# Tuning a minibinder against Nostoc DprA

The target is the DNA processing protein DprA from Nostoc, possibly a single domain of it: MPTHRRSHIITDLQLELAFSRAEQVLEEHDKAGIKVIGIDDPEFPPQLRTIANPPSVLYVKADINCLKPERSVAVIGTRQPTDYGKRTADRIDQRFAEQGLIVVSGLAQGCDTVGHQGCLEGKGRTVAVLAHRLDRIYPAENRELAQRIVEQSGYLVSEYSIVNNKLFKNQ

The starting design was a 68-residue minibinder: SAEELIDRLGRKYPHRVSLDERLPFGDASVRIPDEDEEEELDDDELEEMIEELEEAVMAVFEERRRRQ

The site comprised target strand S72–I76, a helix spanning Y84–Q99, and a hydrophobic patch around L48, V129 and V157. The binder paired its second strand with the target's, set the preceding loop against the patch, and laid its second helix along the target helix.

All structures and binding outcomes here come from computation, not experiment. Each mutant was built on and compared with the working design, the best so far. Residues belong to the binder unless labelled as the target's.

## 1. L46G/E51F

In the second helix, L46 rested on target T88 and E51 grazed target R95. The mutant was predicted to impair binding severely and was discarded. G46 lost the contact, while F51 added none. Glycine also tends to destabilize helices, although either substitution could have contributed.

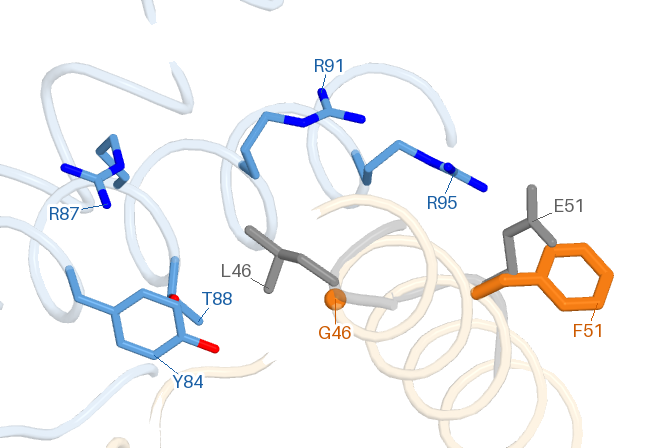
L46G/E51F near target T88, R91 and R95, with old side chains gray, new ones orange and target residues blue. Here and below, any dashes link polar atoms that lie close in one sampled model; some don't hold up in repeat predictions, and the text doesn't count them.

## 2. P24G

Loop residue P24 brushed target Q47 and L48. Predicted binding was essentially unchanged, so proline stayed. Glycine made the same faint contacts, suggesting that the ring contributed little.

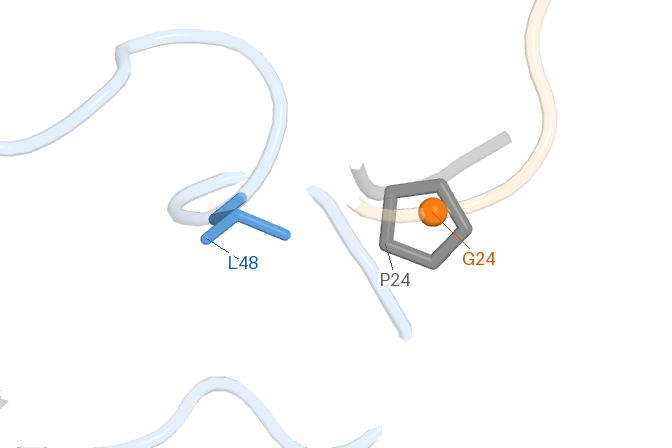
P24G beside target L48.

## 3. E35D/E40R

Both loop glutamates leaned on target Y84. This pair was predicted to diminish binding and was dropped. Both replacements still touched the tyrosine, and D35 added a hydrogen bond to target T82, so the contacts do not explain the decline.

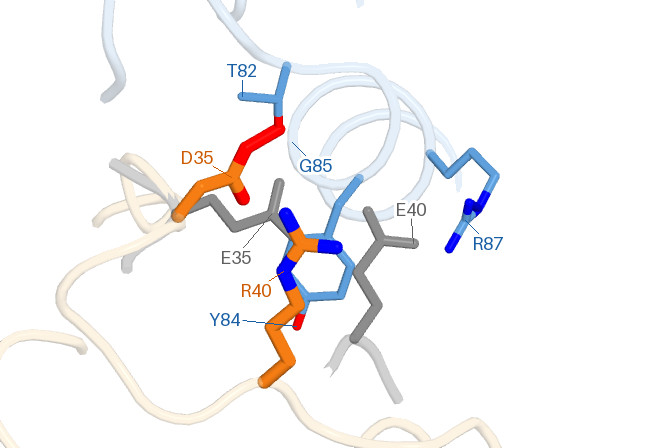
E35D/E40R with target T82, Y84 and R87.

## 4. E21Y

E21, in the first strand, had no lasting target contact. Tyrosine left predicted binding about level and was not adopted. It found no partner either, probably lying too far from the target.

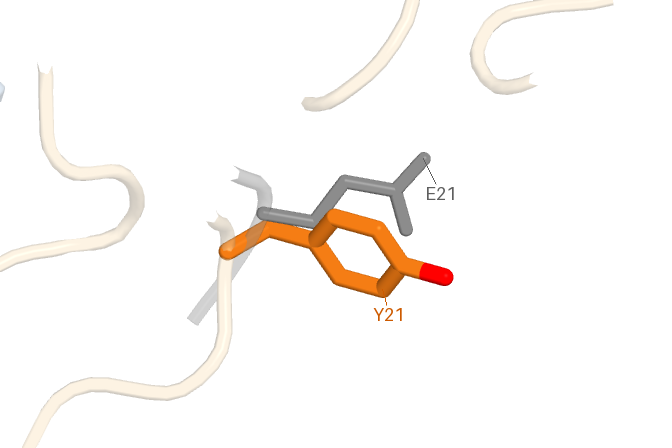
E21Y, with no target residue near enough to draw.

## 5. L41Q/F61N

The backbone of loop residue L41 hydrogen-bonded to target Y84, while helical F61 lay against target R71 and L101. Together, the substitutions were predicted to impair binding and were rejected. Q41 still bonded to the tyrosine, but N61 lost target L101. A small polar amide may cover that leucine poorly, though its effect was not isolated.

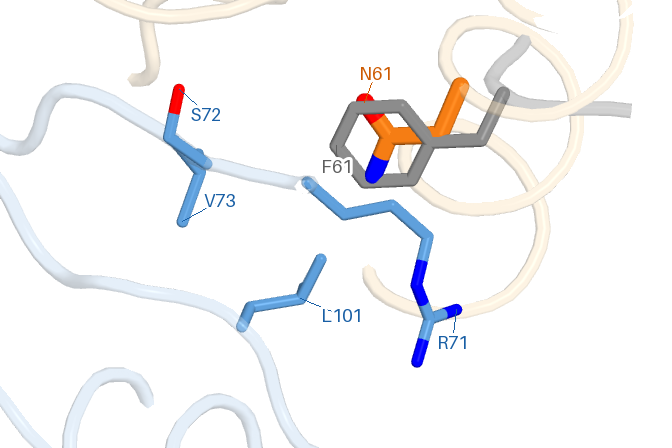
F61N with target R71 and L101.

## 6. P24G/G26A

In the loop before the pairing strand, P24 skimmed target Q47 and L48, and G26 skimmed target Q47 and S72. The mutant was predicted to boost binding and became the working design.

A26 nestled against target S72, V73, A74 and V104. Neighbouring F25 gained contacts with target V127 and Y155, plus a backbone hydrogen bond to target Q47. Since P24G alone had been neutral, alanine's methyl probably helped by filling a small hydrophobic space, perhaps aided by flexibility at G24.

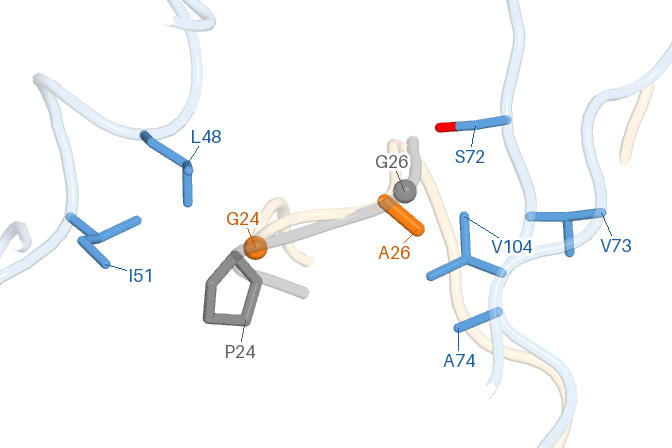
P24G/G26A among target L48, S72, V73, A74 and V104.

## 7. A26S/D43E

A26 sat against target S72–A74 and V104, and helical D43 formed a salt bridge with target R87. The combination was predicted to diminish binding, so neither was kept. S26 retained alanine's neighbours, and E43 added a bridge to target R91. The contacts offer no clear cause, though burying a hydroxyl among valines may have been costly.

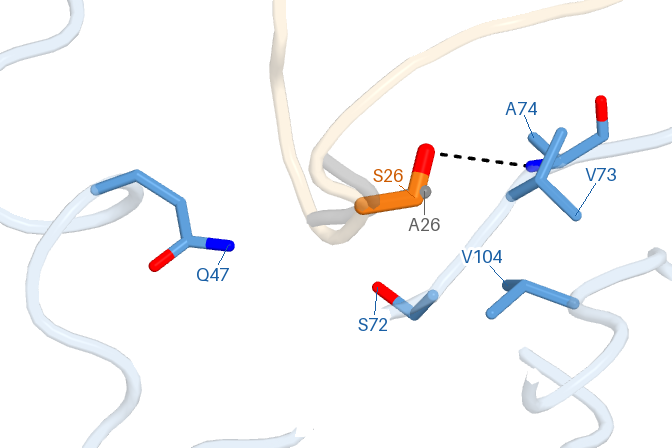
A26S beside target S72, V73, A74 and V104.

## 8. G24H/A26D

G24 lightly touched target Q47, L48 and I51, while A26 occupied its niche by the target strand. These substitutions were predicted to impair binding and were set aside. H24 settled on target I51, but D26 lost target V73 and V104, and F25 lost its bond to target Q47. A carboxylate plausibly suited the nonpolar niche poorly, although histidine may share responsibility.

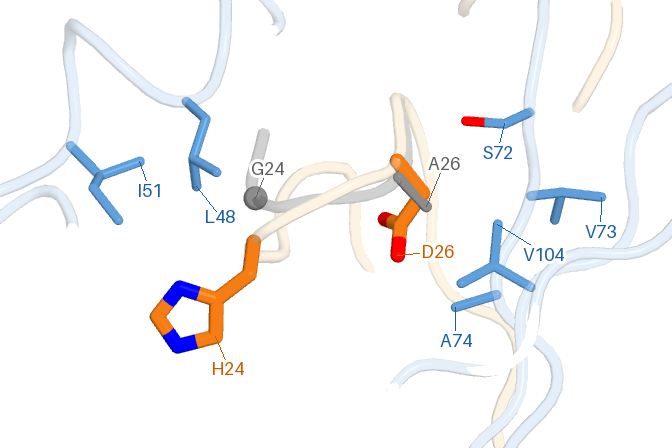
G24H/A26D near target I51, S72, V73 and V104.

## 9. F61I

F61 covered target R71 and L101. With isoleucine, predicted binding hardly moved, and phenylalanine remained. I61 kept both contacts, whereas asparagine had lost the leucine, suggesting that hydrophobic bulk mattered more than aromaticity.

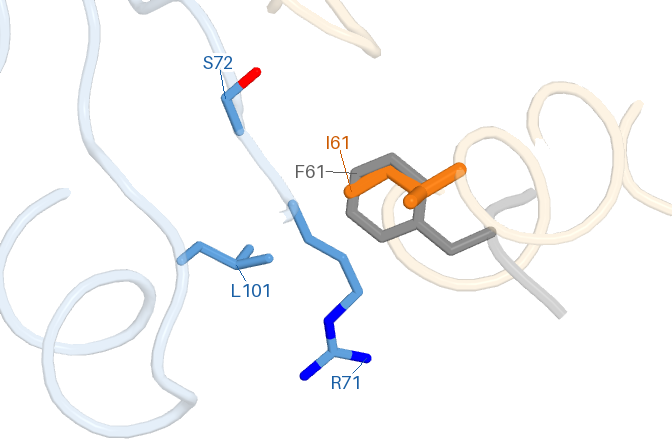
F61I against target R71 and L101.

## 10. S29V

On the pairing strand, S29 only just reached target A74 and I76. Valine was predicted to improve binding and was carried forward. It fitted against both residues. Its branched, nonpolar side chain likely complemented that surface while favoring the strand conformation.

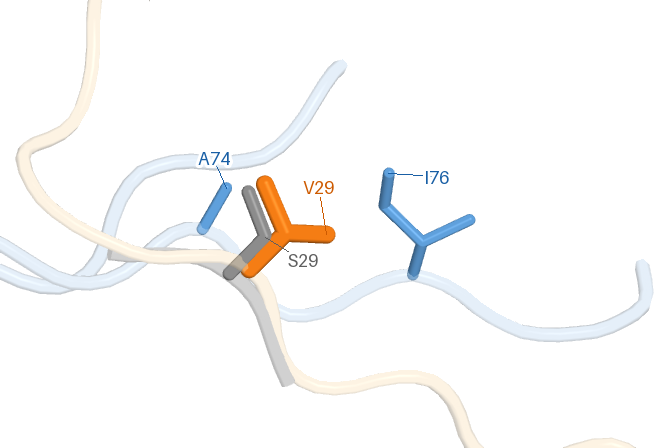
S29V against target A74 and I76.

## 11. D36H/I50Y

Loop residue D36 made no persistent contact, whereas helical I50 sat among target R91, I92 and R95. The mutant was predicted to diminish binding sharply and was abandoned. H36 remained unengaged. Y50 additionally reached target T88, but L46 lost that threonine, L41 its packing against target Y84, and V30 its contact with target V73. The larger ring may have wedged the helices apart, though it was not tested alone.

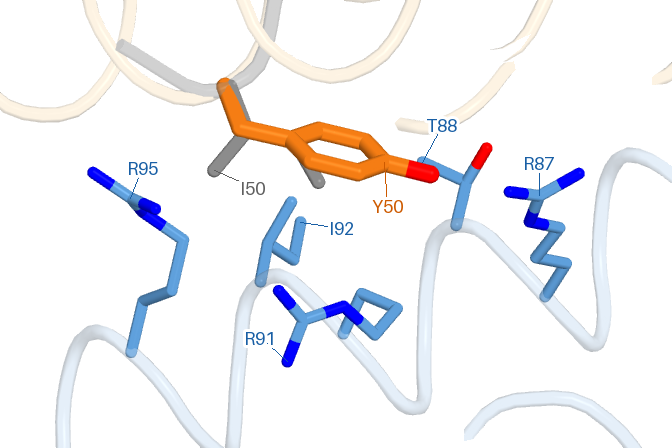
I50Y among target T88, R91, I92 and R95.

## 12. L23M/F25S

In the loop, L23 grazed target I51, while F25 lay among target L48, V104, V127, V129, Y155 and V157. The pair was predicted to impair binding and was not retained. M23 made no stable contact, S25 kept only target L48, and A26 lost target V73 and V104. Removing the ring probably emptied the pocket and loosened the loop.

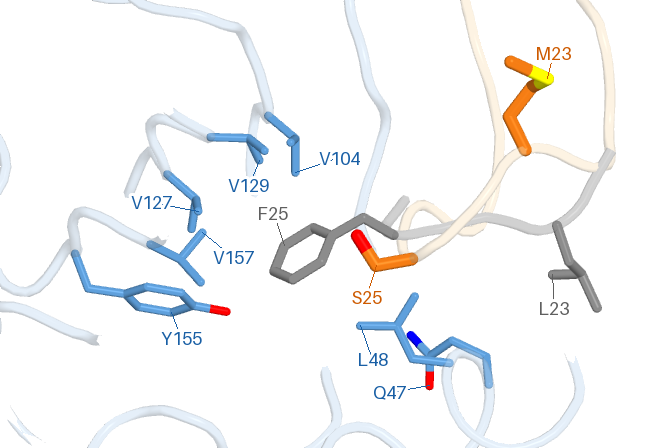
L23M/F25S near target L48, V129, Y155 and V157.

## 13. R22G/E51D

Loop residue R22 had no regular partner, and E51 lay at the fringe of target R95. Predicted to boost binding, this mutant became the working design.

D51 formed a salt bridge with target R95. G22 touched nothing, but nearby F25 exchanged target V127 and Y155 for target L58, and the backbones of F25 and A28 gained hydrogen bonds to target S72. V30 lost target V73. The bridge, a more flexible loop, or both could explain the gain.

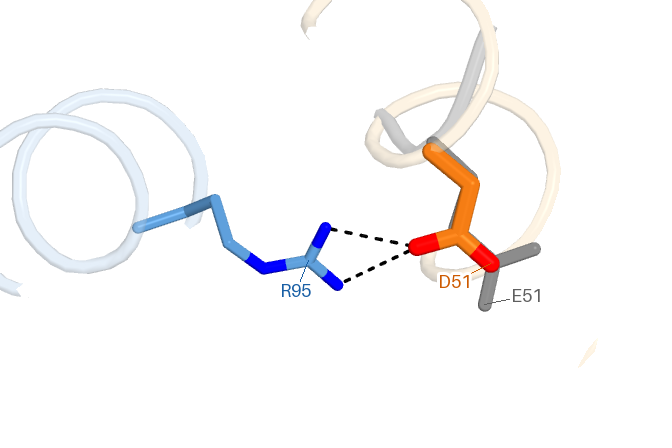
E51D beside target R95.

## 14. G24S/F25E

G24 brushed target Q47, L48 and I51. F25 contacted target L48, L58, V129 and V157, with its backbone bonded to target S72. The substitutions were predicted to diminish binding and were discarded. S24 rested on target I51, but E25 kept only target V129. As with serine at 25, a polar group probably could not replace the buried ring.

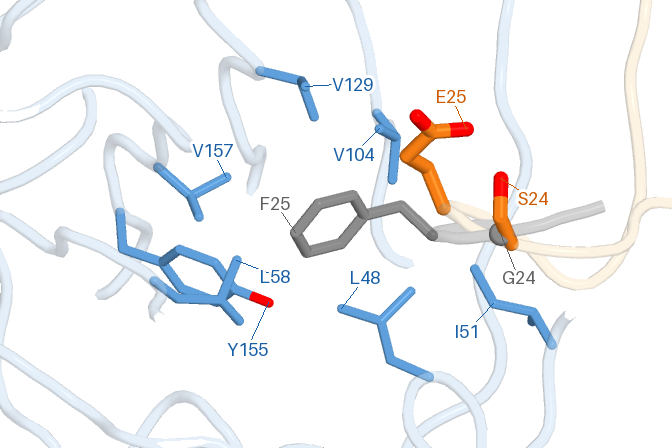
G24S/F25E near target L48, I51, V129 and V157.

## 15. E40W/E54S

E40 leaned on target Y84, while helical E54 formed a salt bridge with target R95 and touched target Q99. This mutant was predicted to impair binding greatly and was rejected. W40 still met the tyrosine, and S54 hydrogen-bonded to the glutamine, but the bridge vanished. That loss was a likely cause, although tryptophan may also have hurt.

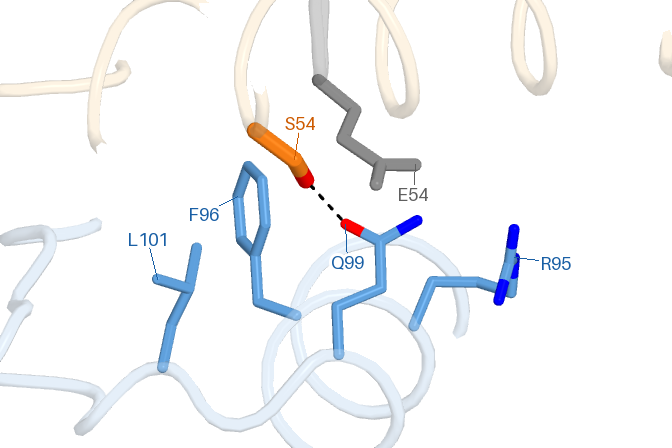
E54S near target R95 and Q99.

## 16. D34G

D34, just past the pairing strand, made marginal contact with target T78. Glycine had no appreciable effect on predicted binding and was not kept. It skimmed target T78, P81, T82 and G85, suggesting that the aspartate was dispensable.

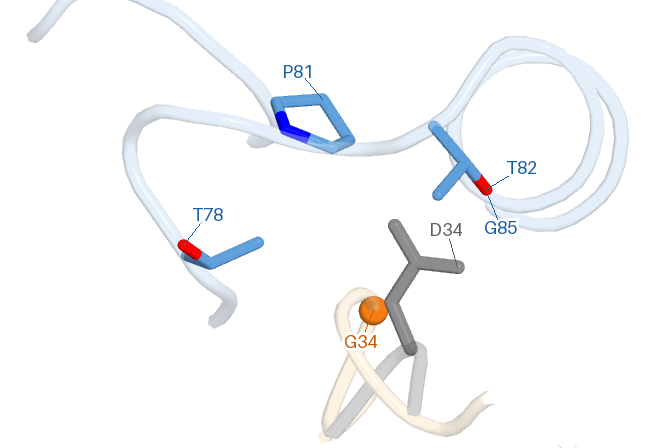
D34G near target T78, P81, T82 and G85.

## What the target wants

The best design, from mutant 13, carried R22G/P24G/G26A/S29V/E51D. Its interface was modelled confidently, and it was predicted to bind far better than the starting design.

Final sequence: SAEELIDRLGRKYPHRVSLDEGLGFADAVVRIPDEDEEEELDDDELEEMIDELEEAVMAVFEERRRRQ

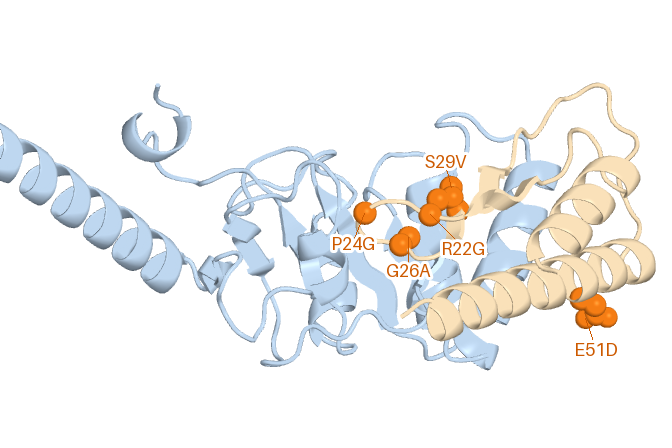
The final complex, with the target pale blue, the binder pale orange and substituted side chains as orange spheres.

The predictions favor backbone pairing of binder residues 27–32 with target S72–I76, supported by nonpolar side chains: a large ring at 25 for the hydrophobic pocket, a small alanine at 26, and valine at 29 against target A74 and I76. The valine was the only gain from a lone substitution, so the other preferences are less certain.

Along the binder helix, they favor leucine at 46, isoleucine at 50, and phenylalanine or isoleucine at 61, with acidic residues at 47, 51 and 54 facing target R91 and R95. Position 47 was never varied, and positions 21, 24 and 34 tolerated the single changes tried.

The predictions argue against polar residues at 25, 26 or 61, glycine at 46, a bulky ring at 50, and losing the charge at 54. Added contacts alone did not ensure better predicted binding; the favored designs matched each side chain's size and polarity to its surroundings.